The starting design was a nanobody modelled against a UspA domain-containing protein.

Target sequence: MDIDLVLAPVDGSDQSERAAEYAIAVAERYDADLHLLFVIDERLHRDIDSGTVSATAIAEEHRAFTESIRERFHDAHDGVFETSSATAFSETRLMQTPGSVVLDVAEDLNADFIVVPREEGSEEAVGRAATYVIEYASQPVLTV

Starting nanobody: EVQLVESGGGLVQAGGSLRLSCVASGIDLRLSNMAWYRQPPGNERDWVATIFRKRIKYADSVKGRFTVSRDNAKNTLYLQMNSLEPEDTATYYCWDSLYLIWGQGTLVTVSS

Structure prediction before any mutation:
């Protein structure tokens, strides 16, 4: 089994930061690349649309999170680091939930390994995705 | 400053075509994850299409009729809309997932 690309879904939470740190360790162990995927859930998307939260402030938080993880990745490993975002349009519609979006991106990128935080106590998009990802991923999944 | 500006909307008969443009400033489209959304009158915004690296994904309702493309030299995202139906009437927005911004929108009206 070749592990060339590790996918780490994140939402800027402490749980997703911890998951990203484990994703770095996995990528280093397998001499693999790392892809950081920000998941924007339906609630955040609607709050941005309505002006309830500042899109600029959230985007700056995501960039700071990304740069922190990039620095740690390149301190540990000489691989390719990429980032992207995807919006989950629904909490319940198949193919539009956070978990579905993660698996869609994993397939599109040909990711070989997925690292997600545990779902426990989470109101964040990535935590809510974890059970679905574990159940339906064809790739190895590490939950942390 | 990051900015997205849509253009190319207008009135078109059913069965017709339009090409929308989204010009980006302050971001490099080669590095950005972009999407098209639309908002029909009186309704919420609906996802239309996403471009991520070389991969393009479409909503089922537009698959086969709409095509997304990108011109990196002009820093512009396009939406080619063919075989337009009255149900395609909406304000069309481009969206940048990394900066979490919308353009101002361009109105498309499809008459029967």
């Amino acid at each position: 089994m070749d592990i060339d690309l590790v996918l780490a879904p994140v939402d800027g939470s402490d749980q997703s930061e911890r998951a990203a740190e484990y994703a770095i360790a996995v990528a280093e162990r397998y001499d693999a690349d790392l892809h950081l995927l920000f998941v924007i859930d339906e609630r955040l998307h609607r709050d941005i649309d309505s002006g309830t939260v500042s899109a600029t402030a959230i985007a700056e938080e995501h960039r700071a999170f990304t740069e922190s993880i990039r620095e740690r990745f390149h301190d540990a490993h000489d691989g390719v680091f990429e980032t992207s975002s995807a919006t989950a349009f629904s909490e319940t519609r198949l193919m539009q939930t956070p978990g579905s979006v993660v698996l869609d991106v994993a397939e599109d990128l040909n990711a070989d390994f997925i690292v997600v935080p545990r779902e426990e106590g989470s109101e964040e998009a990535v935590g809510r995705a974890a059970t679905y990802v574990i159940e339906y991923a064809s790739q190895p999944v590490l939950t942390v | 400053e990051v900015q997205l500006v849509e253009s190319g909307g207008g009135l078109v008969q059913a069965g017709g075509s339009l090409r929308l443009s989204c010009v980006a400033s302050g971001i490099d489209l080669r590095l950005s994850n972009m999407a098209w959304y639309r908002q029909p009158p009186g309704n919420e915004r609906d996802w239309v299409a996403t471009i991520f690296r070389k991969r393009i994904k479409y909503a089922d309702s537009v698959k086969g009729r709409f095509t997304v493309s990108r011109d990196n030299a002009k820093n512009t995202l396009y939406l080619q809309m063919n075989s337009l139906e009255p149900e395609d009437t909406a304000t069309y927005y481009c969206w940048d997932s990394l900066y979490l911004i919308w353009g101002q929108g361009t109105l498309v009206t499809v008459s029967s």

Binding was judged from predicted interfaces, so structures and outcomes alike were computed, not measured. Numbering runs sequentially along each chain rather than by an antibody scheme.

In CDR3, Leu100 sat in a hydrophobic patch formed by target Ile40, Ile48, Ala55, Ile58 and Ala59, while Ser97 hydrogen-bonded to Ser85 on a target strand. In CDR2, Arg55 and Lys57 paired with target Asp108 and Asp104. The framework touched target His45, Asp49 and Phe89.

## Candidate 1: positions 33 and 52

The changes were glutamine in place of Asn33 (CDR1), which grazed target Ser85, and threonine in place of Phe52 (CDR2), which rested on target Ser84. Their predicted effect was to reduce binding relative to the starting design. No reliable pose emerged, and neither change could be blamed alone.

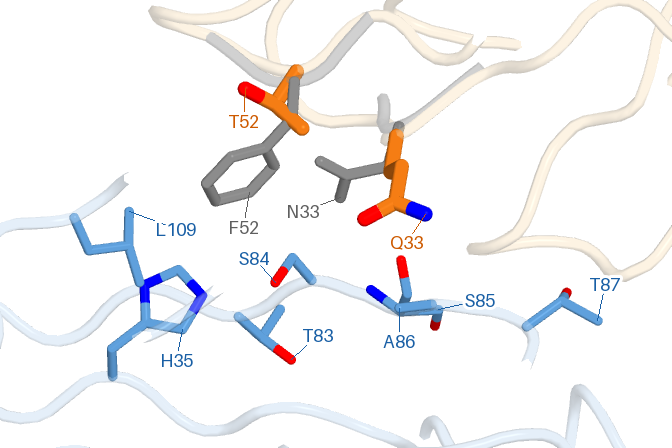
Gln33 and Thr52 laid onto the earlier pose near target Ser84, Ser85 and Ala86, with old side chains gray, new ones orange and target residues blue. The close-ups each come from a single predicted structure, whose polar contacts are dashed; only those that persist from model to model count as bonds in the text.

## Candidate 2: positions 33 and 100

Glutamate went in place of Asn33, beside target Ser85, and phenylalanine in place of Leu100, in the hydrophobic patch. This was a keeper, predicted to bind better, and became the incumbent.

The pose shifted. Glu33 paired backbones with target Ser85 and hydrogen-bonded to Thr87, while Phe100 reached target His62. Framework contacts with target Phe89 and a salt bridge to Asp49 disappeared. Strand pairing and a better-filled patch may both have helped.

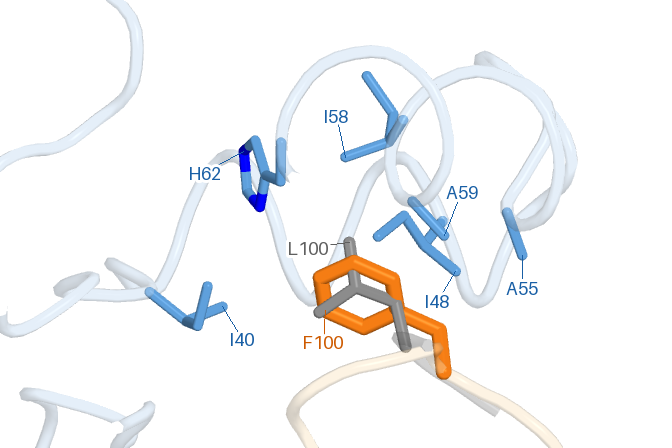
Phenylalanine in place of Leu100, among target Ile40, Ile48, Ile58 and His62.

## Candidate 3: position 57

Glutamine went in place of CDR2's Lys57, which now lay against target loop residues Arg93 and Leu94, hydrogen-bonding to the former's backbone. The change left the predicted interaction undisturbed, and the incumbent stayed. Gln57 touched both residues without that bond, and binder Arg55 lost a salt bridge to target Glu107, suggesting neither link was essential.

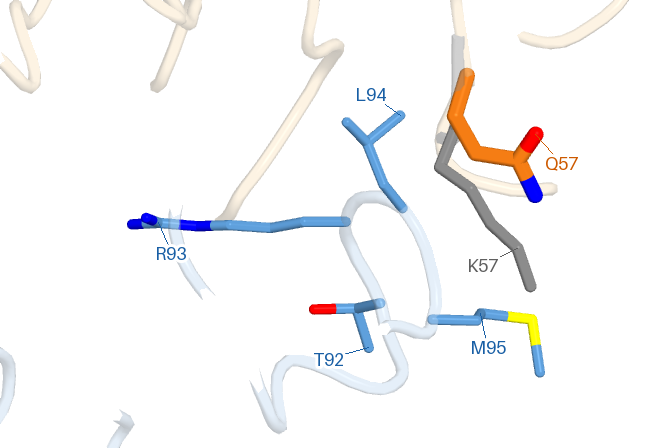
Glutamine in place of Lys57, beside target Arg93 and Leu94.

## Candidate 4: positions 50 and 100

This candidate had asparagine in place of Thr50 (CDR2), which touched target Leu94, and tryptophan in place of Phe100, in the patch. With both, the nanobody was predicted to bind more loosely than the incumbent. Asn50 kept its contact. Trp100 met target His45 and Ala55 but left Ile58, Ala59 and His62. The larger ring may have fitted poorly, though it was not tested alone.

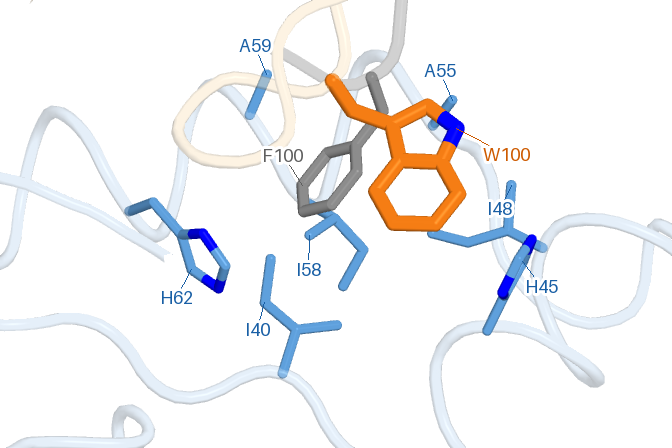
Tryptophan in place of Phe100, near target Ile40, His45, Ile48 and Ala55.

## Candidate 5: position 97

Arginine went in place of CDR3's Ser97, which hydrogen-bonded to target Ser85 through backbone and side chain. The predicted effect was to reduce binding sharply. The variant could not be placed reliably, but a long, charged side chain plausibly lacked room so close to the strand.

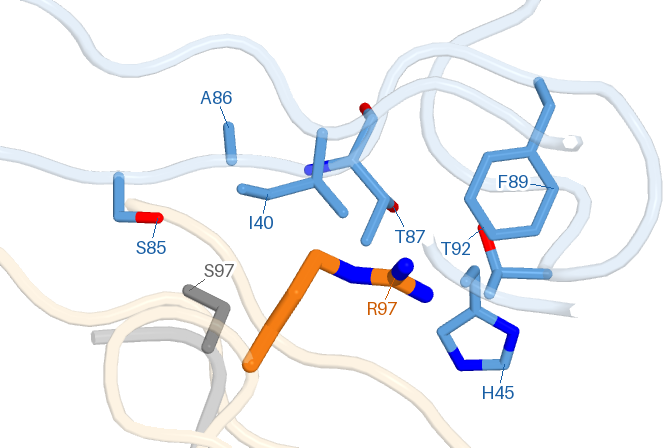
Arginine in place of Ser97, laid onto the earlier pose near target Ser85, Ala86 and Thr87.

## Candidate 6: position 53

Methionine went in place of CDR2's Arg53, which leaned on target Leu109. It was a keeper, with better predicted binding, and became the incumbent. Met53 lay against Val105, Asp108 and Leu109 on a target helix. A flexible, nonpolar side chain probably suited this partly hydrophobic surface, outweighing the hydrogen bonds lost by binder Leu31 and Lys57.

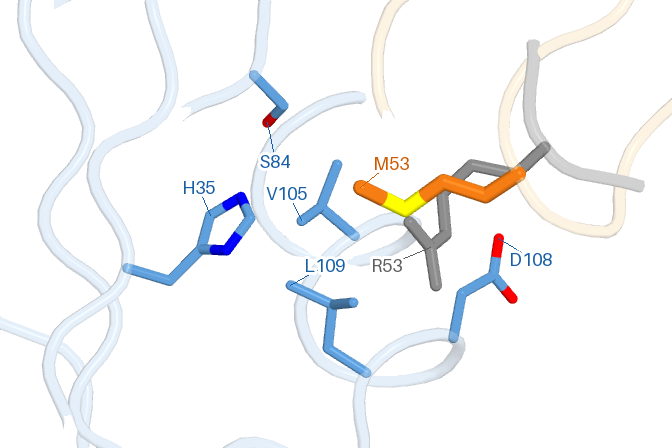
Methionine in place of Arg53, beside target Val105, Asp108 and Leu109.

## Candidate 7: position 31

Tyrosine went in place of CDR1's Leu31, which touched target Glu82. The change undermined the predicted interaction. Yet Tyr31 hydrogen-bonded to Glu82 and also reached target His35, Ser84 and Leu109, so the contacts did not explain the loss.

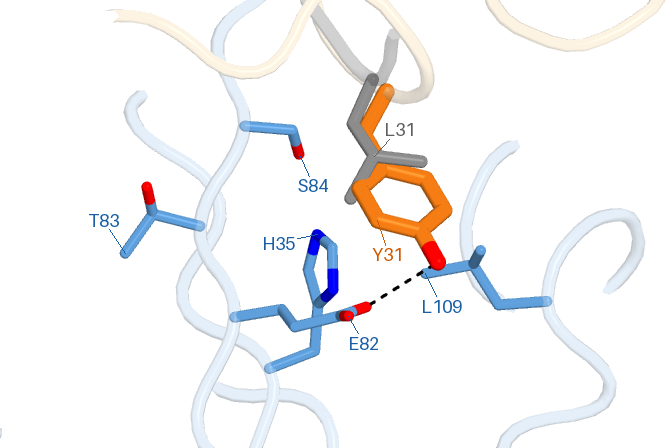
Tyrosine in place of Leu31, near target His35, Glu82, Ser84 and Leu109.

## Candidate 8: position 31

Histidine went in place of the same Leu31, next to target Glu82. With it, the nanobody was expected to bind more loosely than the incumbent. His31 touched target His35 instead. Together with tyrosine, this hinted that the position preferred an aliphatic side chain to a polar ring.

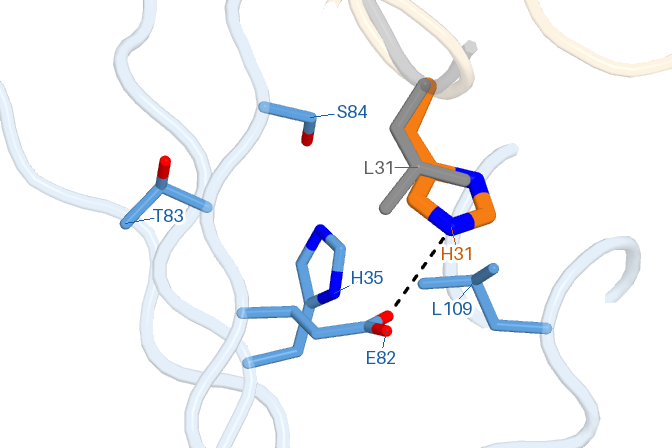
Histidine in place of Leu31, near target His35 and Glu82.

## Candidate 9: positions 55 and 100

Lysine went in place of Arg55, which formed salt bridges with target Asp104, Glu107 and Asp108, and glutamine in place of Phe100, in the patch. Together they reduced predicted binding.

Lys55 kept only the bridge to Asp104. Gln100 hydrogen-bonded to target His45 but retained only Ile48 from the patch, and binder Ser97 lost its backbone bond to target Ser85. Poorer charge pairing, lost hydrophobic contact or both could have been responsible.

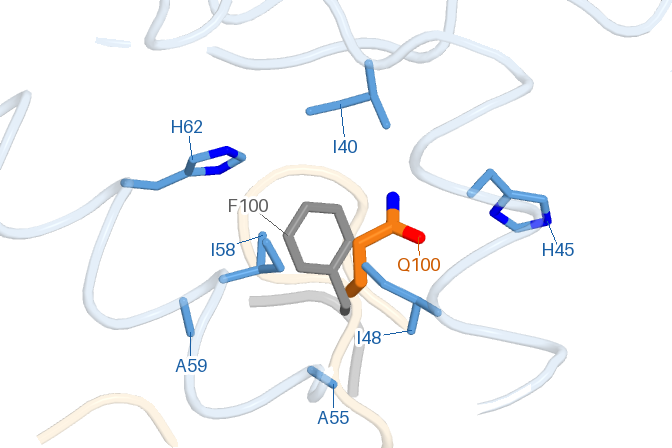
Glutamine in place of Phe100, near target Ile40, His45 and Ile48.

## Candidate 10: position 52

Leucine went in place of Phe52, which by now touched target Ala86 and Val105. This keeper was predicted to bind better and became the incumbent. Leu52 touched only Ala86, and binder Leu31 and Ser97 also lost contact in places, leaving the gain unexplained. A less bulky hydrophobic side chain may have fitted more easily.

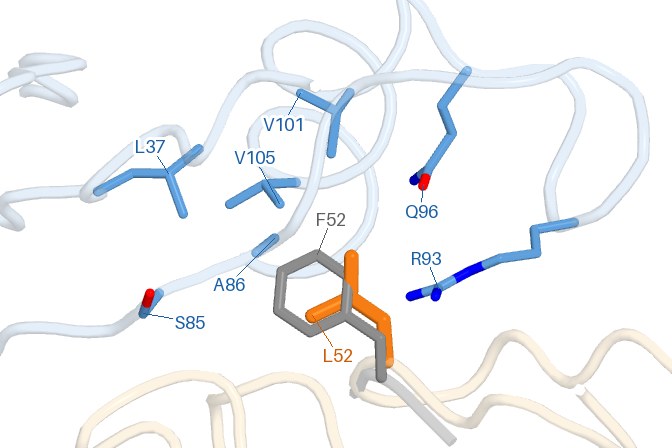
Leucine in place of Phe52, near target Ala86, Val101 and Val105.

## Candidate 11: position 97

Glycine went in place of Ser97, which nestled against target Ser85 and hydrogen-bonded to it. Owing to this change, the modelled interaction was weakened. Gly97 kept the backbone bond, but the side-chain bond vanished, as did binder Ser32's bond to the same target residue. Despite new contacts elsewhere, the position seemed to prefer serine's small, polar side chain.

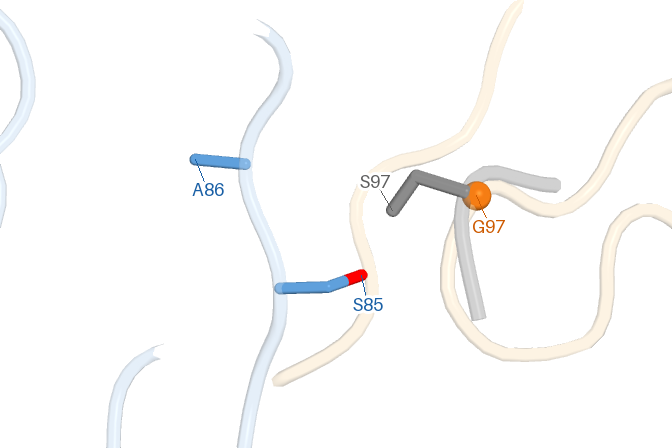
Glycine in place of Ser97, beside target Ser85 and Ala86.

## Candidate 12: position 100

Leucine returned in place of Phe100, which touched target Ile40, Ile48, Ala55, Ile58 and Ala59. Once it was restored, predicted binding was looser. Leu100 missed Ala55, and framework contacts gained with target His45 and Asp49 did not compensate. This isolated phenylalanine's value in the incumbent, probably a matter of filling the patch better.

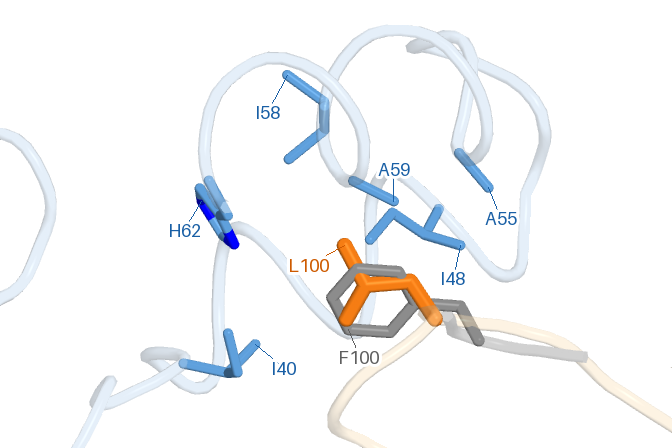
Leucine in place of Phe100, among target Ile40, Ile48, Ala55 and Ile58.

## Candidate 13: position 57

Asparagine went in place of Lys57, which lay along target Arg93 and Leu94. It did essentially nothing to predicted binding, and the incumbent stayed. Asn57 only brushed Arg93, suggesting, as glutamine had, that this position contributed little.

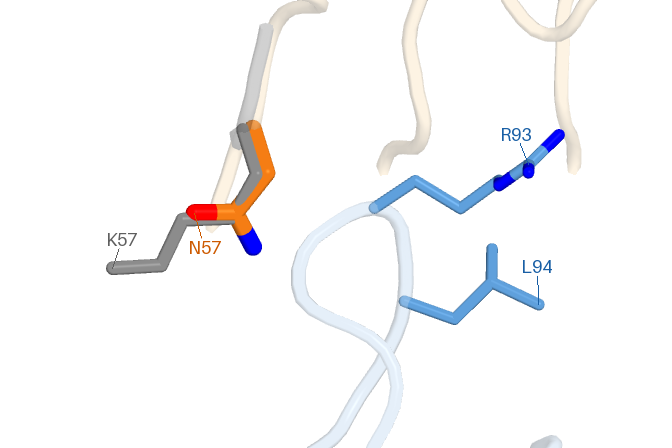
Asparagine in place of Lys57, near target Arg93 and Leu94.

## Candidate 14: position 50

Serine went in place of Thr50, which touched target Leu94. The prediction was no gain, no loss, so threonine remained. Ser50 had no consistent target contact, implying that the contact with Leu94 was dispensable.

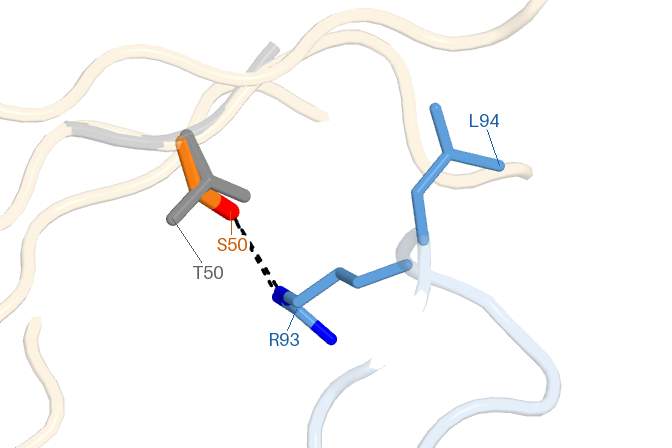
Serine in place of Thr50, near target Arg93 and Leu94.

## Candidate 15: position 52

Aspartate went in place of Leu52, which rested on target Ala86. The change severely undermined the predicted interaction. No dependable pose was found, but burying a charge in largely nonpolar surroundings was a likely cost.

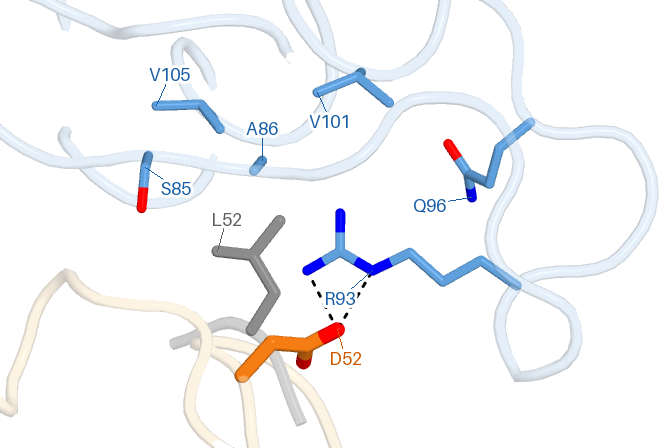
Aspartate in place of Leu52, with target Ala86, Val101 and Val105.

## Candidate 16: positions 52 and 99

Serine went in place of Leu52, against target Ala86, and phenylalanine in place of CDR3's Tyr99, which skimmed target Ala55, Ala59 and Arg63. With both, the nanobody was predicted to bind far more loosely. Ser52 only grazed target Ala86 and Asp108, while Phe99 settled against target Ala59. Losing a hydrophobic residue at 52 would fit the aspartate result, though these changes were not separated.

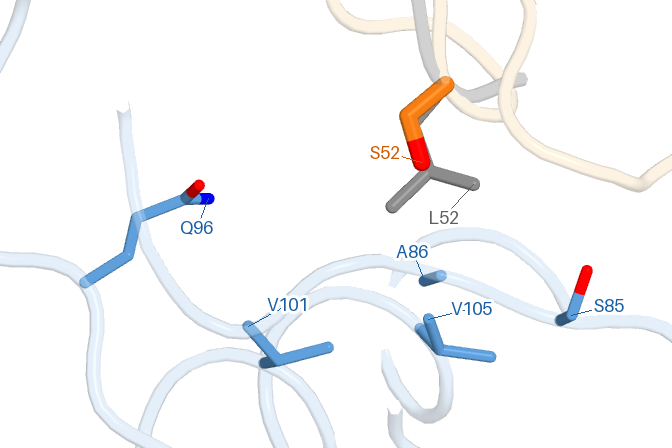
Serine in place of Leu52, near target Ala86, Val101 and Val105.

## The resulting design

Candidate 10 was the best overall, carrying Glu33, Leu52, Met53 and Phe100. It was predicted to bind far better than the start, with a confidently modelled interface.

Final nanobody: EVQLVESGGGLVQAGGSLRLSCVASGIDLRLSEMAWYRQPPGNERDWVATILMKRIKYADSVKGRFTVSRDNAKNTLYLQMNSLEPEDTATYYCWDSLYFIWGQGTLVTVSS

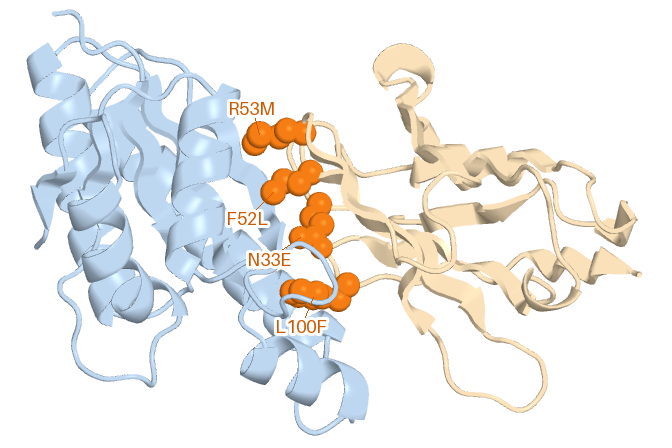
The whole final complex, with the target pale blue, the binder pale orange and side chains that differ from the start as orange spheres.

## What the predictions favored

The predictions favored well-sized hydrophobic side chains at three binder positions: phenylalanine at 100 for the target's isoleucine-rich patch, leucine at 52 against target Ala86, and methionine at 53 against target Val105 and Leu109. Along the target strand from Ser85 to Thr87, they favored hydrogen bonding from serine at 97 and possibly glutamate at 33. Arginine at 55 appeared to suit the target's acidic helix, although positions 33 and 55 were never changed alone.

Binder positions 50 and 57 tolerated the single polar changes tried. The changes to avoid were tyrosine or histidine at 31, arginine or glycine at 97, aspartate and probably other small polar residues at 52, and leucine at 100, where tryptophan and glutamine also fared worse in paired changes.